# Refining a minibinder against a heavy-metal-associated domain

The target is a heavy-metal-associated domain-containing protein from Streptomyces, possibly one domain of a longer chain.

Target sequence: MALFSRKRNTETGPVVVLQVEGMHCSSCGLSIDDELEEVPGIRSAHTDVRSGRSTIRLEEEATVDTDALVAAVRRAGEYTAQPVG

The site follows a target helix that begins beside a loop bearing histidine and cysteine. Serines and a leucine line its first turns, and acidic residues gather farther along. A 92-residue minibinder meets this surface with its helices 4 and 5.

Starting binder: SEEYRALLRSREGLIRFAEELLEAARRDDYRRLMAFMDAVERFGTDPVALRRIHQYKKDFREAYGRDEAMYREIIRMLMKASENAIRRLRAQ

Predicted complex (target, then binder):
């Protein structure tokens, strides 16, 4: 069992995109991914530090509150997030 | 090194590994933290986890002695990941 991630099928499911501010390195994105993946209903997350975009894939039938996703980003550190679109 | 291999083989070993990592982080023990990340990199089987730990190691080594704020931020990240892992493993 990996301490820092969980394996998921990352090719399918509904997508939510967040714009994240406050990231300064690649490890920031990985920490955000870890927290996002702790939220129930999340299949996987990938945060691109350069663009500031977190692409979050949901389980097929999941209903996930955007406020829970924003809160997960804030748990990872001194970051803020808002939905894109 | 062989000690860490054994810890990473079971649920209880993984909990103990994560608890020791938290303690090393609290003590600001750079060498011990690097050894923990090396163990995960060497004995882990999840390709995503391996890529993630490799990046943490790289950033941590680069920050040590050069960028105190980044060094502290990475320690917080490692502590948080370990706390999440303990919670998940104990819930199983």
């Amino acid at each position: 069992m990996a301490l820092f991630s969980r394996k998921r099928n990352t090719e399918t499911g509904p997508v939510v995109v967040l714009q994240v501010e406050g990231m300064h390195c690649s490890s920031c994105g990985l920490s955000i991914d870890d927290e996002l993946e702790e939220v129930p209903g999340i299949r996987s997350a990938h945060t691109d530090v350069r663009s500031g975009r977190s692409t979050i894939r949901l389980e097929e039938e999941a209903t996930v509150d955007t406020d829970a996703l924003v809160a997960a980003v804030r748990r990872a550190g001194e970051y803020t997030a808002q939905p894109v679109g | 090194s062989e000690e860490y291999r054994a810890l990473l083989r079971s649920r209880e070993g993984l909990i103990r590994f994560a608890e020791e990592l938290l303690e090393a982080a609290r003590r600001d023990d750079y060498r011990r933290l690097m050894a923990f990340m090396d163990a995960v990199e060497r004995f882990g089987t999840d390709p995503v986890a391996l890529r993630r730990i490799h990046q943490y190691k790289k950033d941590f080594r680069e920050a040590y002695g050069r960028d105190e704020a980044m060094y502290r931020e990475i320690i917080r990240m490692l502590m948080k990941a370990s706390e999440n892992a303990i919670r998940r493993l104990r819930a199983q």

All structures and outcomes here are computed predictions, with no measured affinities behind them. Each design makes substitutions in the binder, starting from the best design so far.

## The acidic patch and its surroundings

In silico, the R88A variant's affinity is on par with the starting design's. R88, on binder helix 5, forms a salt bridge with target E38 but also lies near the like charge of target R6. Alanine has no lasting contact, and the pose shifts. Losing an attraction and a repulsion together may even out, so the starting design stays.

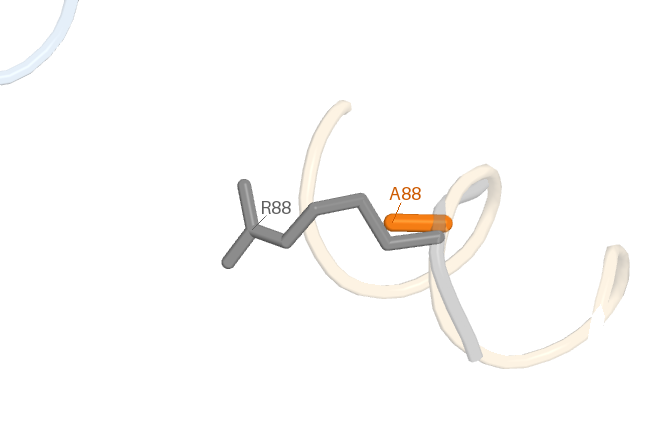
R88A, with no target residue near enough to draw; close-ups show the old side chain in gray, the new in orange and target residues in blue. In every panel, a dashed line is a polar contact in that particular model; a bond that most other predictions lack is treated as absent in the text.

Once Y56F and R88K are made, the binder is predicted to grip the target about as tightly as before. On helix 4, Y56 rests against target S27 and L30, while phenylalanine keeps only S27 in a shifted pose. Lysine preserves the salt bridge to target E38. These conservative substitutions seem tolerable together, but neither is kept.

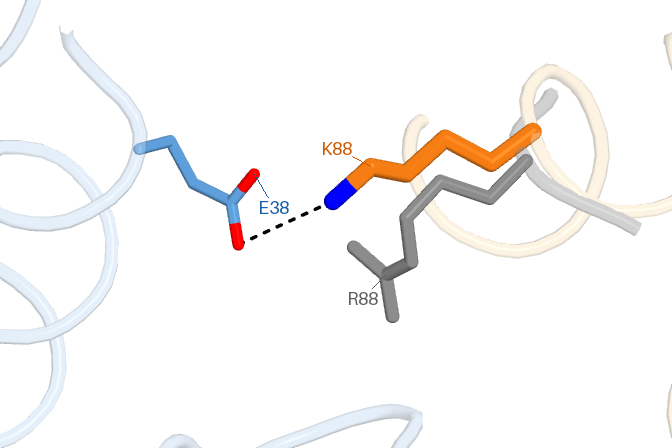
R88K beside target E38.

With F36M and K80R, the predicted affinity is improved. Position 36, on helix 3, has no lasting target contact as either residue. On helix 5, K80 lies against target E35 and R75, whereas arginine stays against R75 and hydrogen-bonds to its backbone. That bond may help, but the two substitutions cannot be told apart. Both are carried forward.

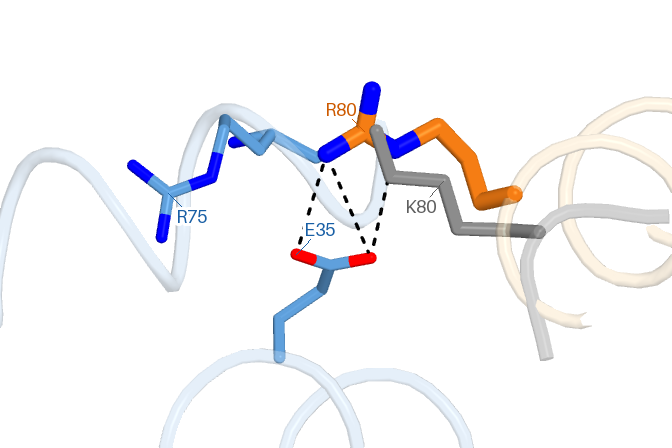
K80R with target E35 and R75.

Looking at Y56N, the computed binding verdict is unfavorable. In the best design so far, the tyrosine covers target S27 and L30 and hydrogen-bonds to the backbone of target S31. Asparagine offers only a hydrogen bond to S27, and the pose moves. A small amide probably cannot replace the ring's broad surface, so Y56 stays.

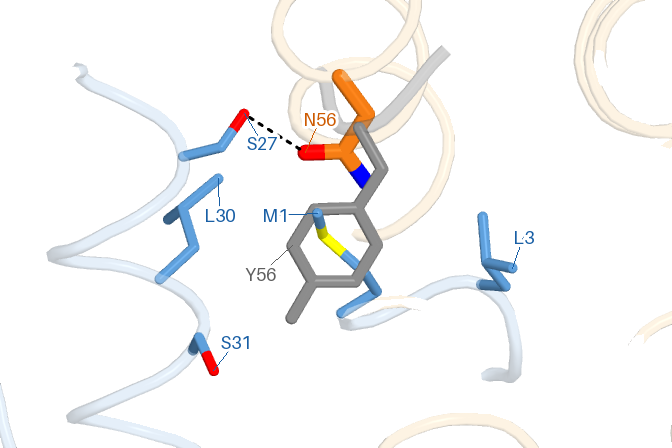
Y56N with target S27, L30 and S31 among its neighbors.

From what the model says, A81R likely enhances binding. The alanine, on helix 5, only grazes target D34. Arginine forms a salt bridge with it and a hydrogen bond to target S31, plausibly because it brings both reach and positive charge to an acidic surface. The pose also shifts, trading some bonds elsewhere for new ones between binder E73 and target H24. This becomes the best design so far.

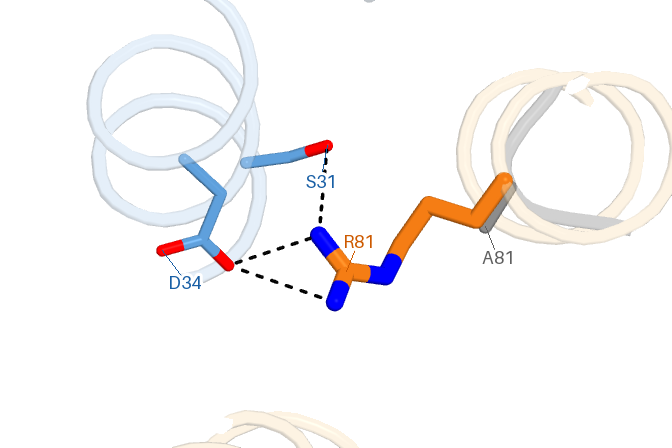
A81R with target S31 and D34.

## The histidine loop and the serine-lined helix

The E73R variant's predicted affinity probably sinks below that of the best design so far. E73, on helix 5, nestles against target M23, H24, C28 and Y79, hydrogen-bonding to H24 and Y79. Arginine merely brushes H24, and the binder repositions. This spot seems to suit a hydrogen-bond acceptor, which arginine's side chain is not. E73 is retained.

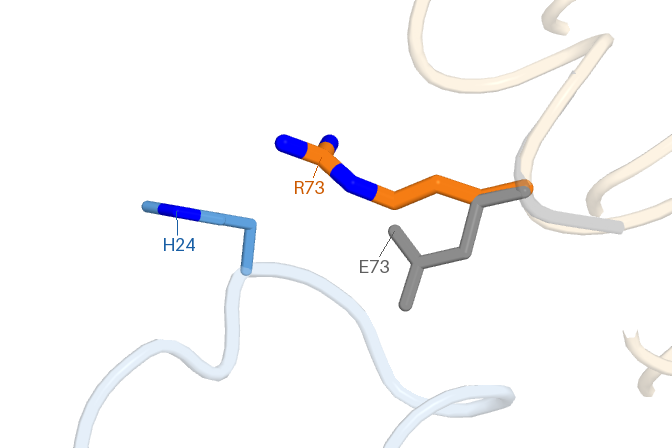
E73R beside target H24.

In silico, the M77L variant's affinity declines. M77, on helix 5, lies against target S31, while leucine touches target S27 instead, and binder D59 loses its hydrogen bond to the S27 backbone. Methionine's slender, flexible chain may fit here in a way that branched leucine cannot, so it stays.

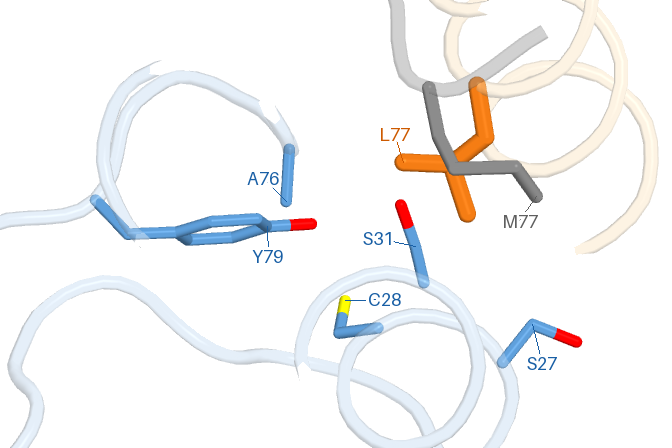
M77L with target S27, C28, S31, A76 and Y79.

Once Y56K is made, the binder is expected to grip the target far more loosely. Lysine gains a salt bridge to target D34 but gives up the tyrosine's contacts with target S27. Binder R51 and R52 gain salt bridges too, yet the design is set aside. Added charge pairs apparently do not make up for the ring.

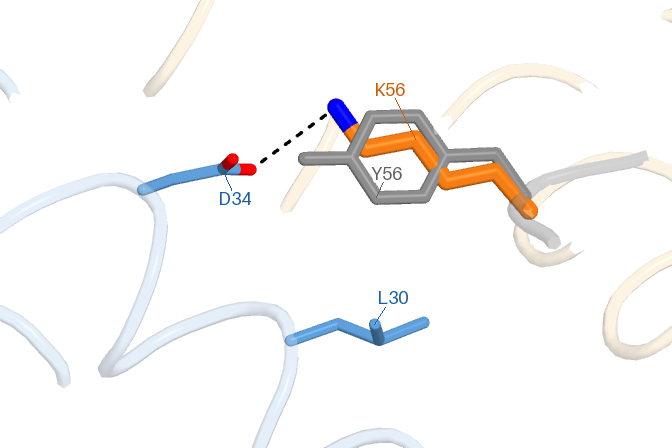
Y56K with target L30 and D34.

For F60L, the predicted affinity is improved. Neither residue at this helix 4 position keeps a contact with the target, so direct contacts do not explain the result. Elsewhere, binder Y56 regains target L30 and the S31 backbone, and binder R52 regains its salt bridge to target E37, though some other contacts go. The smaller side chain may let the helix settle differently. F60L joins the best design so far.

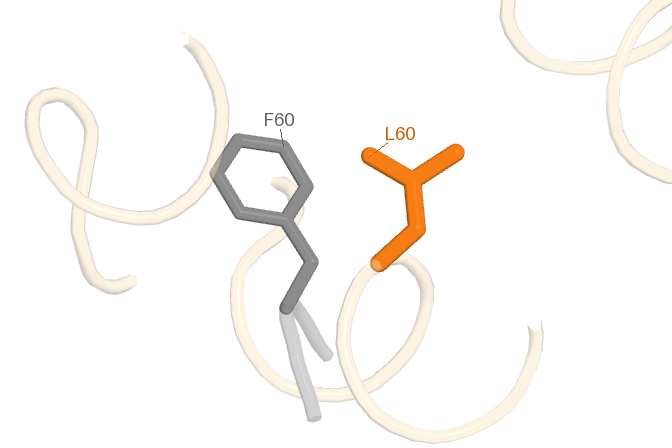
F60L, with no target residue close enough to be drawn.

Looking at M77R, the computed verdict is strongly unfavorable. Methionine now sits against target S27, C28 and S31, but with arginine the model finds no reliable binding pose. A bulky charged group is probably hard to bury in this space, and M77 remains.

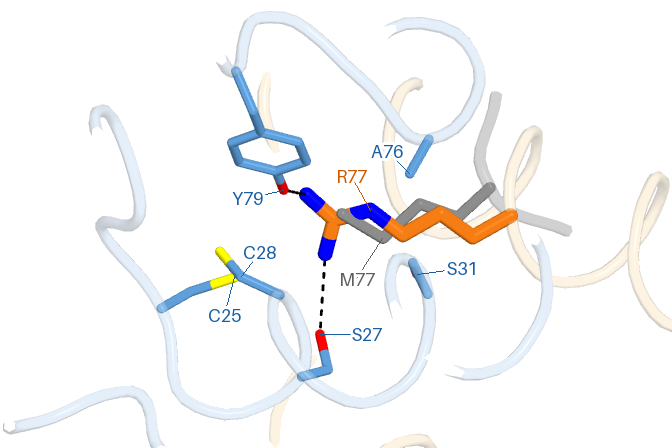
M77R with target C25, S27, C28, S31, A76 and Y79.

From what the model says, D59N likely diminishes binding greatly. D59, on helix 4, hydrogen-bonds to both the side chain and the backbone of target S27. Asparagine is nearly the same size, yet leaves the pose uncertain. Backbone NH groups at the start of a helix often welcome a carboxylate, which may be why the uncharged amide substitutes poorly. D59 stays.

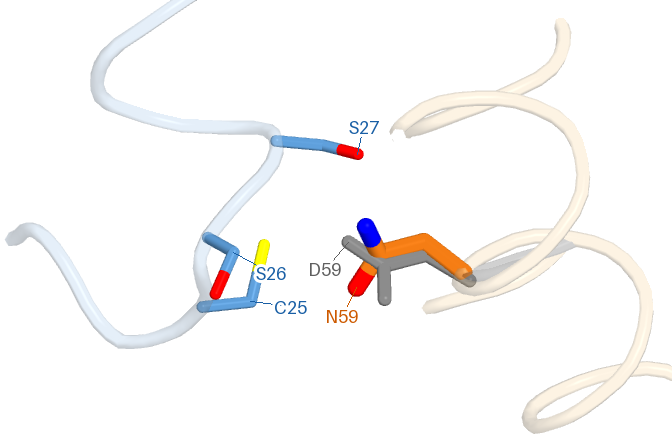
D59N, laid onto the earlier pose, with target C25, S26 and S27.

The M70R variant's modelled affinity probably falls far below that of the best design so far. Both methionine and arginine, on helix 5, lie against target H24 and C25, so the contacts alone do not account for the drop. Placing a charge against this loop may be costly. M70 is kept.

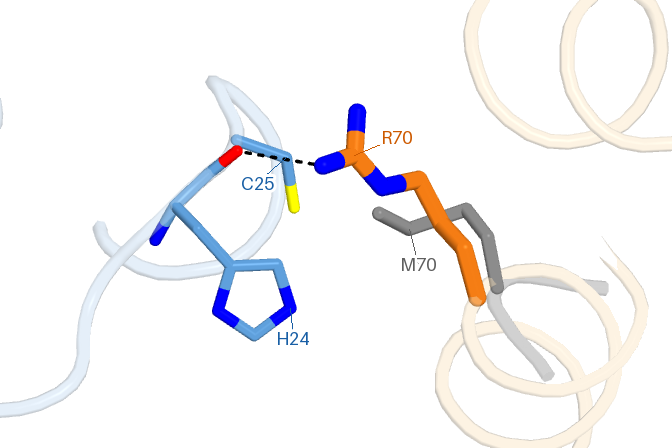
M70R with target H24 and C25.

## Helix 4 beside target S26 and L30

In silico, the Q55M variant's affinity declines sharply. Q55, on helix 4, spans target S26 and L30, while methionine holds only L30. A new salt bridge from binder R80 to target E35 does not rescue the design. Glutamine's polar tip may be the better neighbor for serine, and it stays.

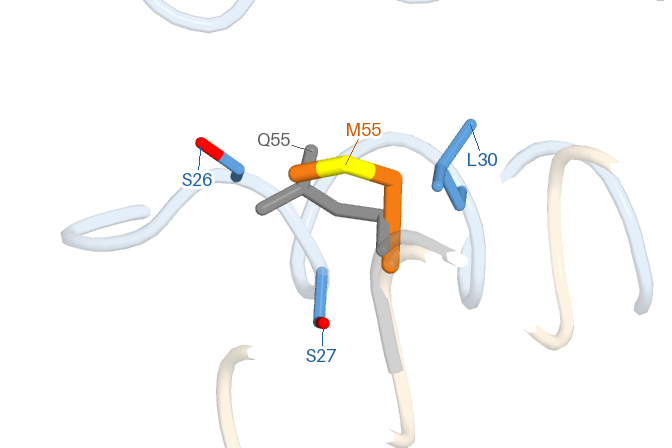
Q55M with target S26, S27 and L30.

Once Y56T is made, the predicted grip is far looser. Here the tyrosine covers target S27 and L30 and hydrogen-bonds to D34 and the S31 backbone. Threonine scarcely reaches S27, and the pose shifts. A hydroxyl on a short side chain seems no replacement for the ring, so Y56 is retained.

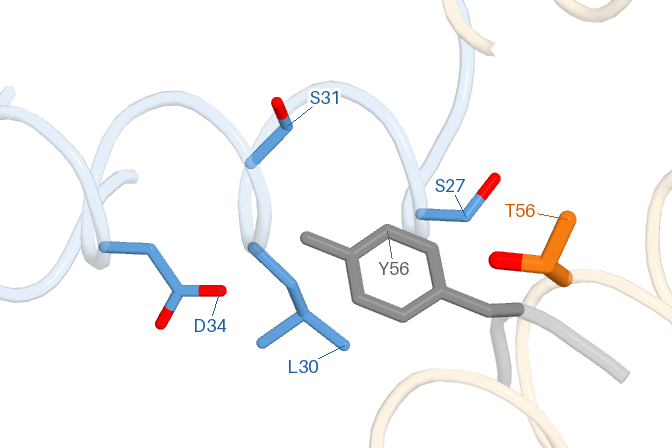
Y56T with target S27, L30, S31 and D34.

With Q55N, the predicted affinity is badly compromised. Asparagine keeps the amide but is one carbon shorter, and like methionine it touches target L30 without S26. The pose moves, and binder Y56 loses its hydrogen bonds to target S31 and D34. Position 55 appears to need both length and polarity, so Q55 remains.

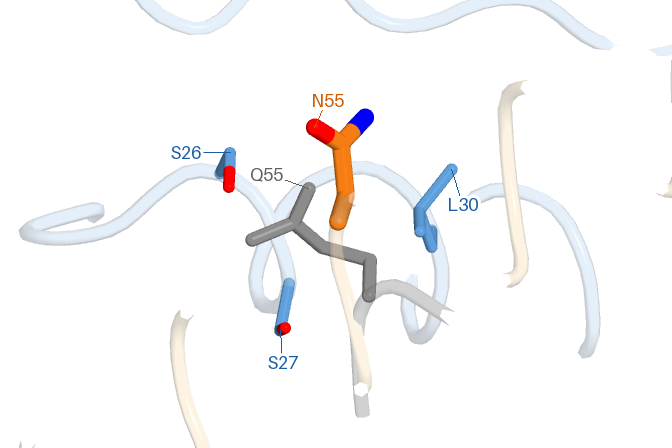
Q55N with target S26, S27 and L30.

## Across helices 4 and 5

Looking at R52Q with R88T, the computed verdict is strongly unfavorable. R52, on helix 4, lies on target L30 and forms salt bridges with D34 and E37, while R88 pairs with target E38. With both charges removed, no dependable pose emerges. The earlier tolerance of R88A casts suspicion on R52Q, but that was in a different background. Neither substitution is kept.

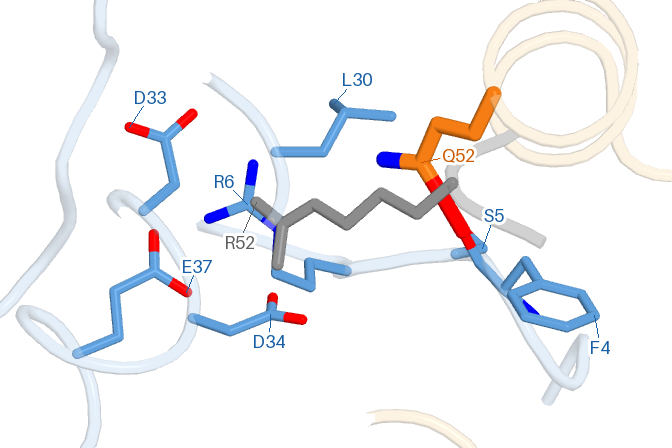
R52Q with target L30, D33, D34 and E37 among its neighbors.

From what the model says, R52L with M70L likely weakens binding greatly. L52 rests on target F4 and L30 but cannot form arginine's salt bridges, and L70 keeps target C25 while losing H24. The pose shifts, and binder Y56 loses its hydrogen bonds. Either substitution could be responsible, and both are dropped.

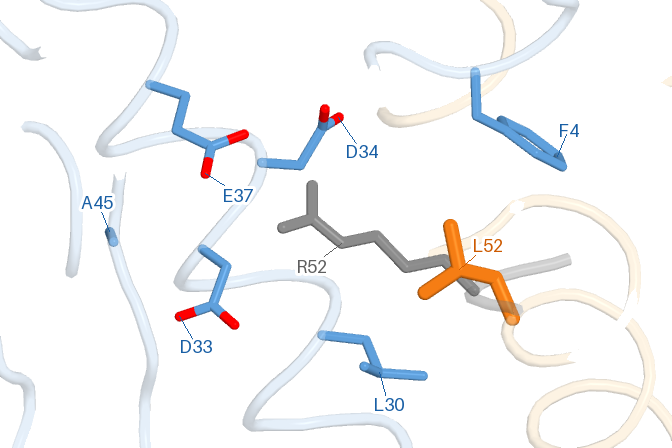
R52L with target F4, L30, D34 and E37 among its neighbors.

With M77Y and R81K, the predicted affinity probably sinks far below that of the best design so far. M77 fits against target S27, C28 and S31, and R81 pairs with target D34, but the variant has no trustworthy pose. Tyrosine may be too bulky, or lysine a poor stand-in for arginine. This design cannot separate the two, and neither is adopted.

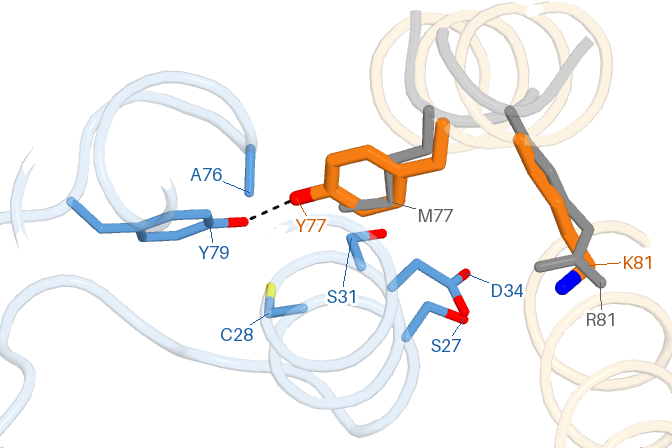
M77Y and R81K with target S27, C28, S31, D34, A76 and Y79.

In silico, the D59E variant's affinity declines steeply. Glutamate keeps the charge that aspartate presents to target S27, but adds a carbon, and the model cannot place the binder with confidence. Together with D59N, this suggests that the position needs a carboxylate at just the right distance. D59 stays.

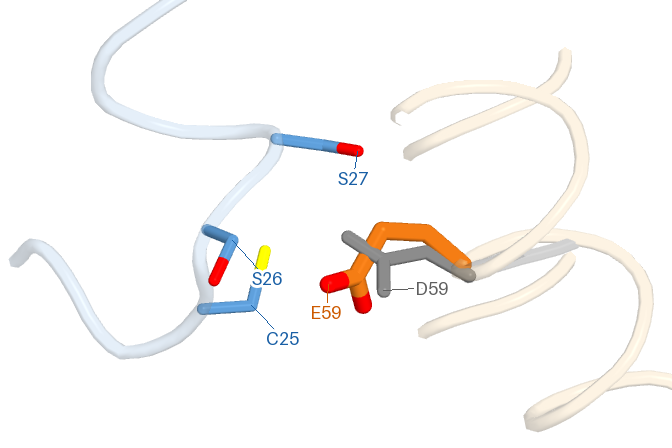
D59E, laid onto the earlier pose, with target C25, S26 and S27.

## What this target wants

The best design overall carries F36M, F60L, K80R and A81R. It is predicted to bind far better than the starting design, with a confidently modelled interface.

Final binder: SEEYRALLRSREGLIRFAEELLEAARRDDYRRLMAMMDAVERFGTDPVALRRIHQYKKDLREAYGRDEAMYREIIRMLMRRSENAIRRLRAQ

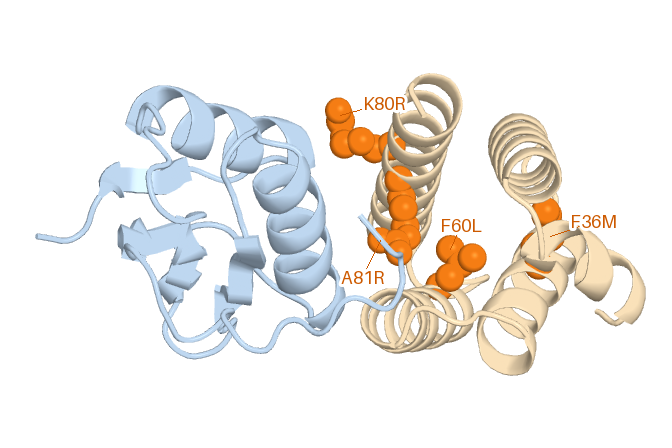
The final complex, with the target in pale blue, the binder in pale orange and the side chains that differ from the start as orange spheres.

At the start of the target helix, the predictions favor a close fit from binder helix 4: aspartate at 59 for target S27, glutamine at 55 across S26 and L30, and an aromatic ring at 56. Behind these contacts, they prefer leucine to phenylalanine at 60. On binder helix 5, they favor methionine at 77 against target S27, C28 and S31, methionine at 70 against H24 and C25, and glutamate at 73 for H24 and Y79.

Along the acidic patch, the predictions favor arginine, most clearly at binder position 81 facing target D34. Binder R52, which pairs with target D34 and E37, and binder R80, beside target R75, also look useful, although each was changed only alongside another residue. Binder N84, R87 and R88 complete the edge at target E35 and E38. Of these, only R88 was varied, and it seemed dispensable in the starting design.

The predictions disfavor arginine at binder positions 70, 73 and 77, small or charged replacements for the ring at 56, and even near matches at 55, 59 and 77. Positive charge appears to pay where it meets the target's acidic residues without displacing a well-fitted side chain.